Client: I have a NUDIX hydrolase from Roseibium and a 68-residue minibinder. How does the binder sit on it?

Target: MSNIAELVIPQTAALPLRWNSGKPRVLMITSRETRRWVIPKGWLMKGKKPWESARIEACEEAGALGRIHTKPLGTYHYVKTLPRGESCRCEVHVYPLVVERLKKNWRERDERSRRWFSAKKAAKLVSEPELSALLLELAGSRGANLIPGKLRQIS

Starting design: MSDFERAMRRIREAAERGGGRVDPAAAERLGAELAEILQPRFADDLPPDVRLRADVKPDRVTVLTAVQ

Computed backbone of the complex, before any changes:
Amino acid sequence: MSNIAELVIPQTAALPLRWNSGKPRVLMITSRETRRWVIPKGWLMKGKKPWESARIEACEEAGALGRIHTKPLGTYHYVKTLPRGESCRCEVHVYPLVVERLKKNWRERDERSRRWFSAKKAAKLVSEPELSALLLELAGSRGANLIPGKLRQIS
Amino acid sequence: MSDFERAMRRIREAAERGGGRVDPAAAERLGAELAEILQPRFADDLPPDVRLRADVKPDRVTVLTAVQ
């Protein structure tokens, strides 16, 4: 049996962040159809780095503008079920976005709600266990070390 | 056998025949076929004007967009 091509469905996500009094807050949006709380997520774009695509998705889906980090915070997976019961495994690379501004009018404003949550609360709202674990790490006392020096609220 | 499973089989067979390489023209055709099959199955994940592409390599297939 020879090695065969493996289907990988890569996706990219922005984790939009700010810190209030040393505690991380995460900007979340509702999914379009099921209205679940999710982070901005999209597909890789030809000719763009994954973090550039994540930055674009954050602007389009959540109206969030800021500084995107080029080192991923982590990766999570989910399964997309196809009509005949086949499964596609999606692999999402998560890039921190330090939010500097929120647009009042953005591309998907009429399709999605947008709300800030504590990282701990966000971890309870997401469906993906790996994303939940990542958010819990961010919420912990060592969370600032995951994004050192570049995410400051000391001013 | 679903159209998705047939498309993946063709990709695997092309990689095997090429000794671990896939001819670029074949990769383009196989990728286009796969993307067309996947497009409607991800409609709820895509804006209406965004098209999927599939980048076919001997060891993996990557799905991405070509239009923003």

Consultant: It has no reliably predicted placement. All structures and outcomes here come from computation, not from bench measurements.

Client: Is it predicted to bind better with methionine 1 to leucine and glutamate 16 to aspartate, in the opening loop and first helix?

Consultant: No, about the same is predicted. Neither new residue keeps steady contact with the target, so the starting design remains the current lead.

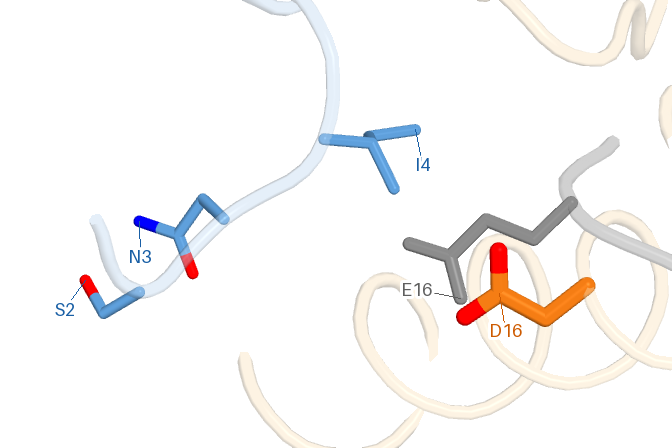
Glutamate 16 to aspartate near target Ser2, Asn3 and Ile4, with old side chains gray, new ones orange and target residues blue throughout. Only one of the repeated predictions is pictured each time, with dashes for its possible hydrogen bonds; a bond that most other predictions lack is treated as absent in the text.

Client: Hypothetically, would aspartate 44 to alanine, in the second helix, and valine 50 to serine, in a loop, make modelled binding worse or better?

Consultant: Better, by prediction, and this mutant becomes the current lead. Neither new residue touches the target consistently, so contacts don't explain the gain.

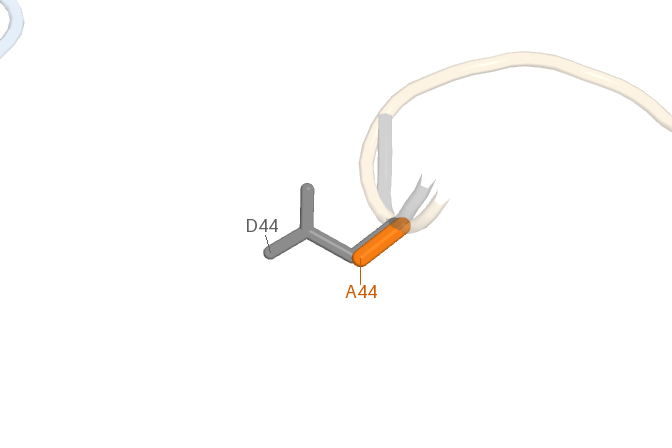
Aspartate 44 to alanine, with no target residue near enough to draw.

Client: Consider methionine 8 to arginine and leucine 38 to arginine. Both helical residues meet target Leu7, and Leu38 also grazes target Leu82. Does computed binding rise, fall or hold?

Consultant: Predicted binding falls sharply, and the placement becomes uncertain. Long, charged side chains probably suit these greasy neighbors poorly.

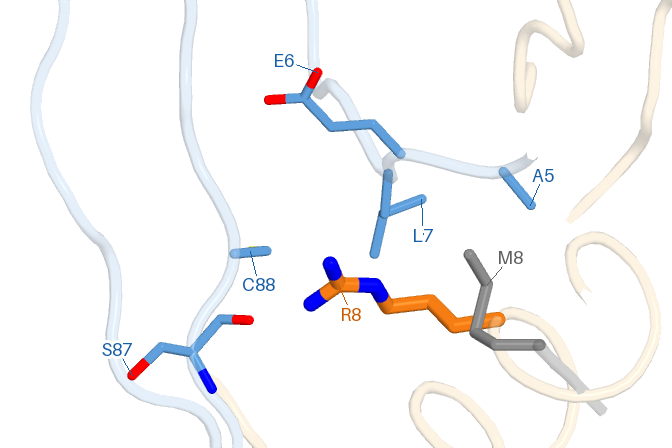
Methionine 8 to arginine beside target Ala5, Glu6 and Leu7.

Client: Is predicted binding better with aspartate 45 to arginine and aspartate 59 to glycine? Helical Asp45 forms a salt bridge with target Lys80, while loop residue Asp59 brushes target Ser2 through Glu6.

Consultant: No, the prediction is worse, with no dependable placement. Arginine would face the lysine with a like charge, a plausible cause, though the glycine may contribute.

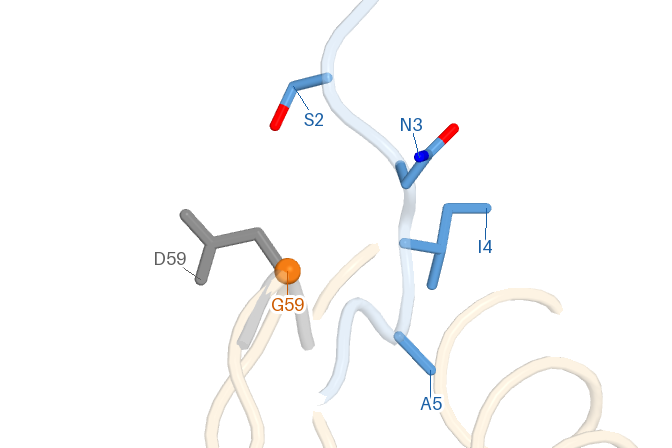
Aspartate 59 to glycine near target Ser2, Asn3, Ile4 and Ala5.

Client: Would phenylalanine 42 to tyrosine and leucine 64 to isoleucine hurt or help? Helical Phe42 nestles among target Ile9, Trp43, Lys80 and Leu82. Leu64, on the second strand, rests against target Leu44.

Consultant: They are expected to hurt, and the binder's position is again unclear. The hydroxyl may fit badly in that largely nonpolar patch, or isoleucine's earlier branching may disturb packing.

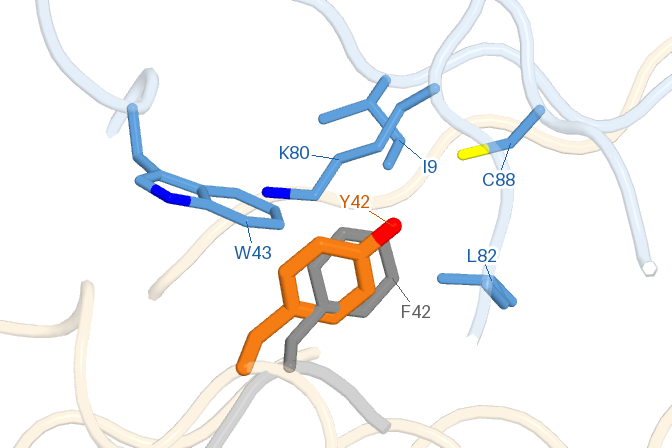
Phenylalanine 42 to tyrosine among target Ile9, Trp43, Lys80 and Leu82.

Client: Take arginine 60 to isoleucine and threonine 62 to asparagine, both on the second strand. Arg60 lies against target Val8 and pairs with target Glu91, and Thr62 touches target Pro10. What happens?

Consultant: Computed binding drops steeply, and no clear arrangement emerges. A salt bridge is removed, and asparagine favors strands less than threonine does. Either could matter.

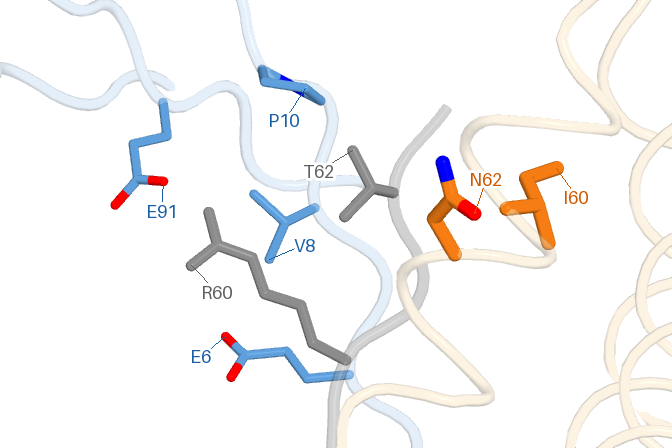
Threonine 62 to asparagine and arginine 60 to isoleucine near target Glu6, Val8, Pro10 and Glu91.

Client: Does aspartate 45 to leucine with threonine 65 to valine improve predicted binding? Asp45 has its bridge to target Lys80. Thr65, on the second strand, contacts target Trp43 and hydrogen bonds to target Leu44's backbone.

Consultant: No, modelled binding is worse and the placement unreliable. Neither replacement side chain can make those polar interactions, which is the likely cost.

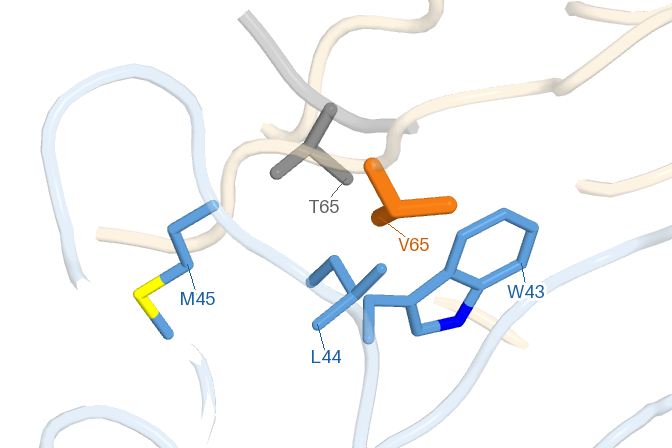
Threonine 65 to valine beside target Trp43, Leu44 and Met45.

Client: Would aspartate 45 to glutamate and threonine 62 to valine make it worse or better? The old residues meet target Lys80 and Pro10, respectively.

Consultant: Far better, by prediction, making this the current lead. The binder shifts. Glu45 keeps the salt bridge and both packs against and hydrogen bonds to target Trp43. Val62 lies against target Leu7 and forms backbone hydrogen bonds with target Glu6 and Val8, while binder Val63 takes over target Pro10. Longer reach and better strand pairing probably help, but their shares can't be separated.

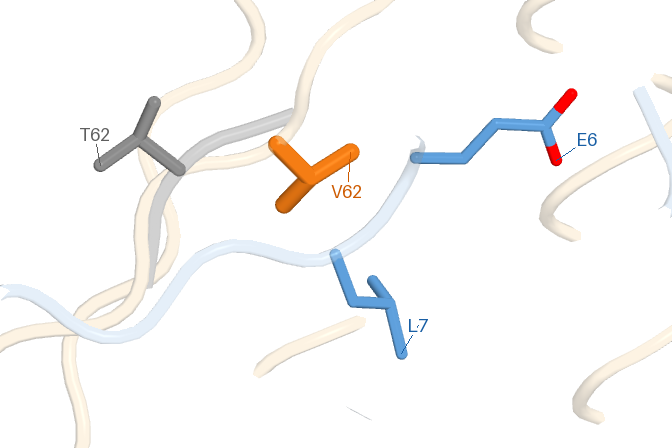
Threonine 62 to valine beside target Glu6 and Leu7.

Client: Consider glutamate 45 to glycine and leucine 64 to valine. Glu45 holds target Trp43 and Lys80. Leu64 now contacts target Ile9 and Trp43, and pairs with target Val8's backbone. What does modelled binding do?

Consultant: It is predicted to fall a long way. Gly45 only grazes the tryptophan and loses the salt bridge. Val64 keeps the backbone bond and the tryptophan, but trades target Ile9 for Leu7. Both side chains seem too short.

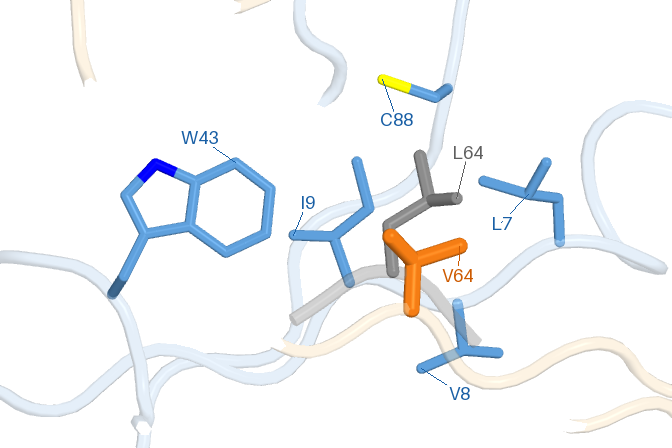
Leucine 64 to valine among target Leu7, Val8, Ile9 and Trp43.

Client: Is it better with leucine 38 to isoleucine and valine 62 to leucine? Leu38 just reaches target Leu82, and Val62 sits on target Leu7, bonded to the neighboring backbone.

Consultant: No, much worse in the prediction. The binder shifts, Ile38 has no lasting contact, and Leu62 touches target Val8 but loses both backbone bonds. Valine's compact shape probably supports that strand alignment better.

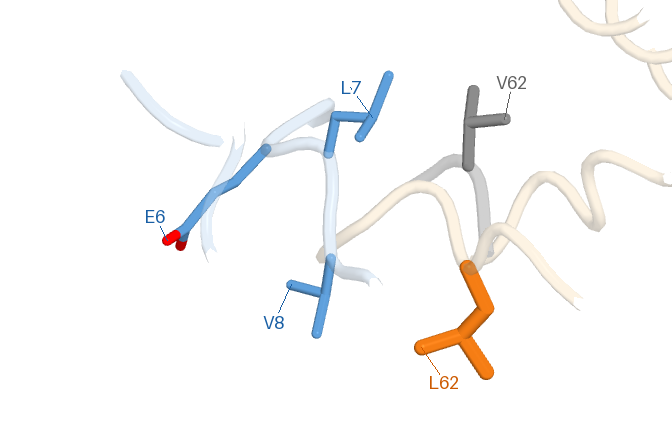
Valine 62 to leucine near target Glu6, Leu7 and Val8.

Client: Hypothetically, would methionine 8 to glutamine and arginine 60 to glycine weaken or strengthen computed binding? Met8 rests on target Leu7, and Arg60 now only skims target Glu6.

Consultant: They are predicted to strengthen it, and this becomes the current lead. Gln8 packs against target Ala5, and both new residues hydrogen bond to that alanine's backbone. Binder Ile11, Arg12 and Ala15 also settle against target Ile4 or Ala5. Together, the changes appear to secure the target's N-terminal segment.

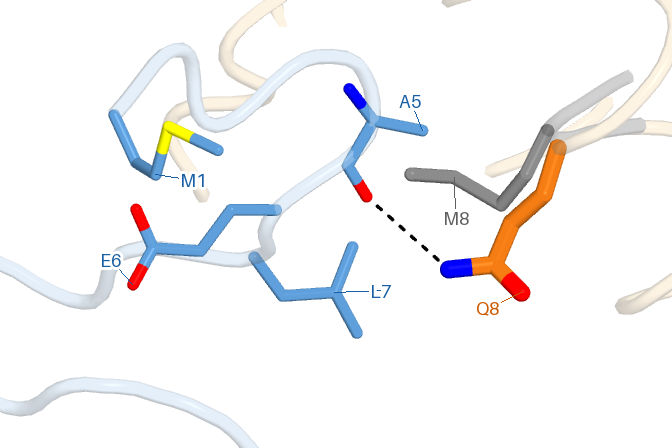
Methionine 8 to glutamine near target Ala5, Glu6 and Leu7.

Client: Consider isoleucine 11 to leucine and valine 61 to threonine. Helical Ile11 touches target Ala5, and strand residue Val61 touches target Asn3 and Val8. Do they raise, lower or preserve expected binding?

Consultant: They roughly preserve predicted binding, so the current lead stays. Leu11 keeps its contact, Thr61 only brushes target Asn3 and Glu6, and binder Gln8 loses its hydrogen bond. Similar sizes seem tolerated here.

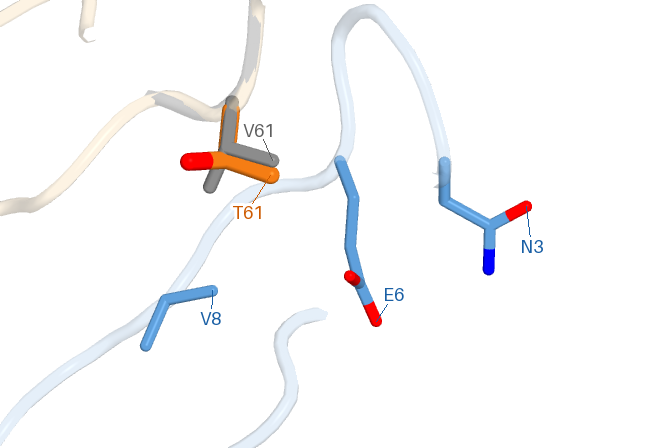
Valine 61 to threonine near target Asn3, Glu6 and Val8.

Client: Is it predicted to bind better with phenylalanine 42 to methionine and proline 47 to glutamate? Phe42 fills the patch around target Trp43, and loop residue Pro47 touches target Trp43 and Met45.

Consultant: No, the prediction is about level, and neither is kept. Met42 retains target Trp43 and Leu82 but loses Ile9 and Lys80, while Glu47 makes no steady contact. A flexible hydrophobic chain can apparently stand in for the ring.

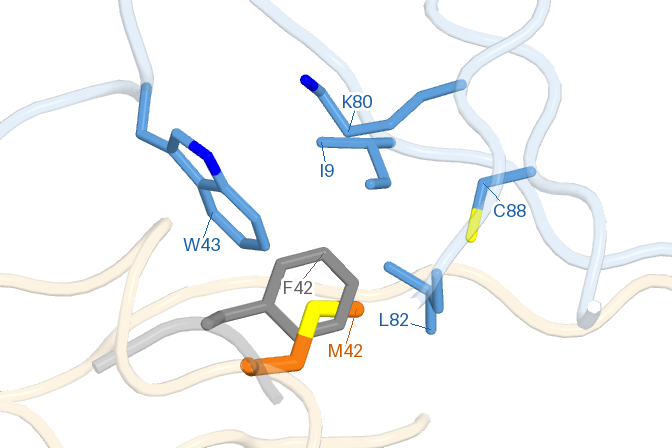
Phenylalanine 42 to methionine among target Ile9, Trp43, Lys80 and Leu82.

Client: Would arginine 12 to phenylalanine and leucine 52 to tryptophan be worse or better? Helical Arg12 lies along target Ile4 and Ala5. Leu52, on the first strand, meets target Trp43.

Consultant: Worse, as modelled. Phe12 moves to target Asn3 and Ile4, Trp52 adds target Ile9, and the binder shifts, costing Ala15 and Leu38 their contacts. The rings may displace a fit that already works.

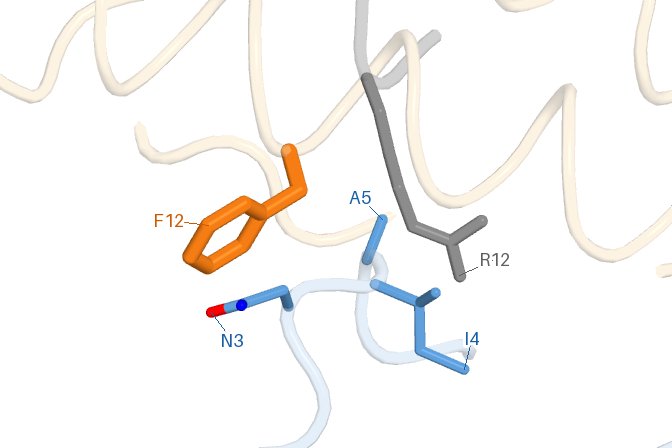
Arginine 12 to phenylalanine beside target Asn3, Ile4 and Ala5.

Client: Take isoleucine 11 to leucine with alanine 66 to valine. Ile11 touches target Ala5. Ala66, on the second strand, contacts target Trp43 and Met45 and pairs with the backbone of target Leu44 and Lys46. What follows?

Consultant: Predicted binding is roughly preserved, leaving the current lead in place. Leu11 keeps its contact, but Val66 retains only the tryptophan. The contacts don't explain why losing those backbone bonds costs so little.

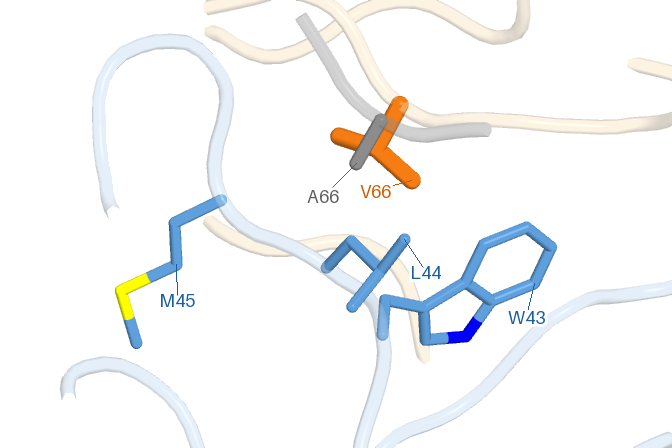
Alanine 66 to valine beside target Trp43, Leu44 and Met45.

Client: Is modelled binding better with valine 61 to tyrosine and valine 62 to methionine? Val61 touches target Asn3 and Val8. Val62 touches target Ala5 and Leu7 and makes its backbone bonds.

Consultant: No, it is predicted to be far worse. Both keep their contacts and add target Glu6, but binder Glu45 loses its hydrogen bond to target Trp43, and Ala66 loses its packing there. Extra bulk may strain the wider fit.

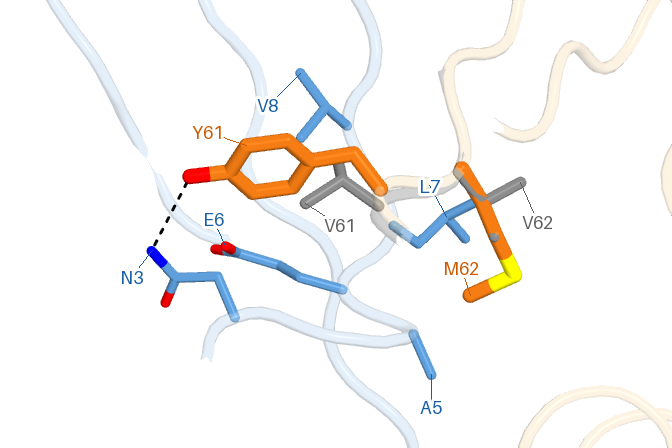
Valine 62 to methionine and valine 61 to tyrosine along target Asn3, Ala5, Glu6, Leu7 and Val8.

Client: Would leucine 38 to phenylalanine and leucine 64 to tyrosine hurt or help? Both leucines now contact target Leu7, and Leu64 also meets target Ile9 and Trp43.

Consultant: They hurt predicted binding greatly. Phe38 adds target Leu82 and Glu86, but Tyr64 loses target Ile9, and the binder's first helix loses contacts with target Ile4 and Ala5. The rings probably crowd this hydrophobic center.

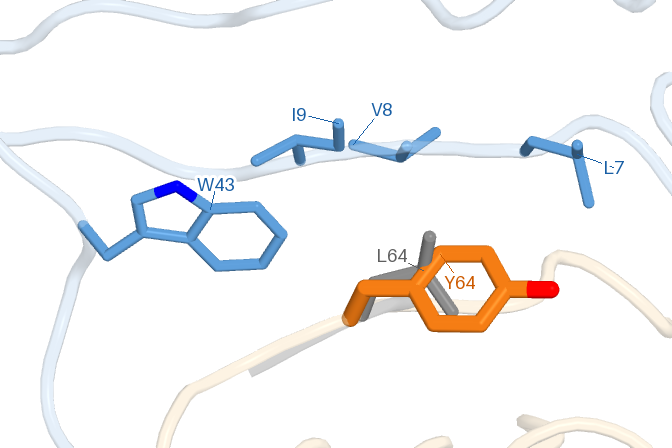
Leucine 64 to tyrosine among target Leu7, Val8, Ile9 and Trp43.

Client: Consider alanine 15 to asparagine and glutamine 68 to leucine. Helical Ala15 touches target Ile4, and terminal Gln68 touches target Met45. Does predicted binding rise, fall or hold?

Consultant: It is expected to hold about steady, so neither is carried forward. Both contacts persist, suggesting that these edge positions are forgiving.

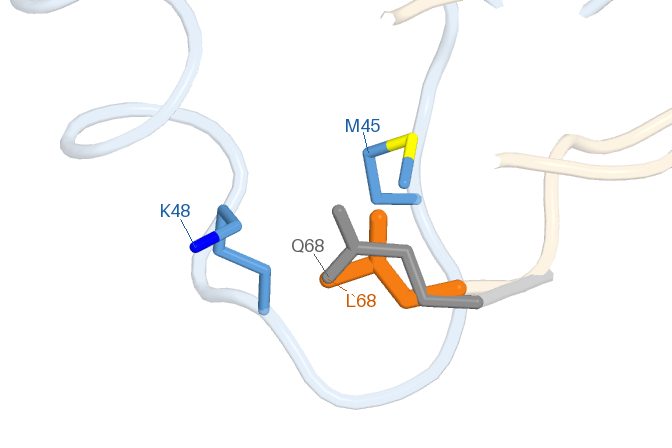
Glutamine 68 to leucine near target Met45 and Lys48.

Client: Which design is best overall?

Consultant: The current lead, carrying Gln8, Ala44, Glu45, Ser50, Gly60 and Val62. Its interface is confidently modelled, and its predicted binding is far better than the starting design's.

Final design: MSDFERAQRRIREAAERGGGRVDPAAAERLGAELAEILQPRFAAELPPDSRLRADVKPDGVVVLTAVQ

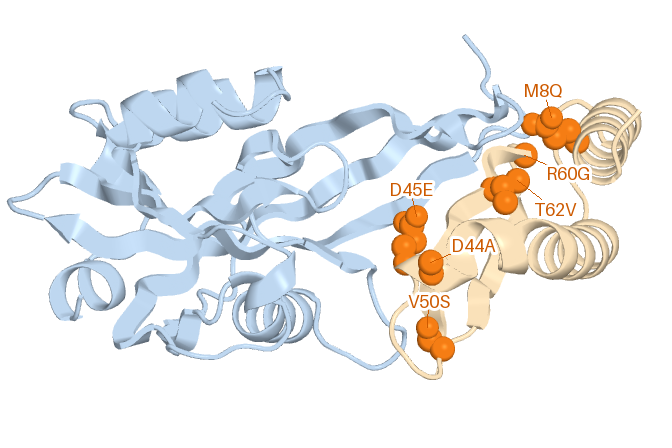
The whole final complex, with the target pale blue, the binder pale orange and the changed side chains as orange spheres.

Client: What does this target want from a binder?

Consultant: The predictions favor a strand that pairs with the target's backbone from Ala5 to Val8, with compact valine at binder position 62. Glycine at 60 and glutamine at 8 together help hold target Ala5. They also favor hydrophobic cover for target Leu7, Ile9 and Trp43, from leucines at binder positions 38 and 64 and phenylalanine or methionine at 42. Position 45 does best with an acid, as in the current lead's glutamate, which reaches both target Lys80 and Trp43. Binder positions 11, 15, 47, 66 and 68 tolerate the changes tried.

The predictions argue against removing that acid, replacing either leucine, putting longer side chains at 62, or crowding the interface with new aromatic rings. Because the changes come in pairs, each single-position preference remains an inference.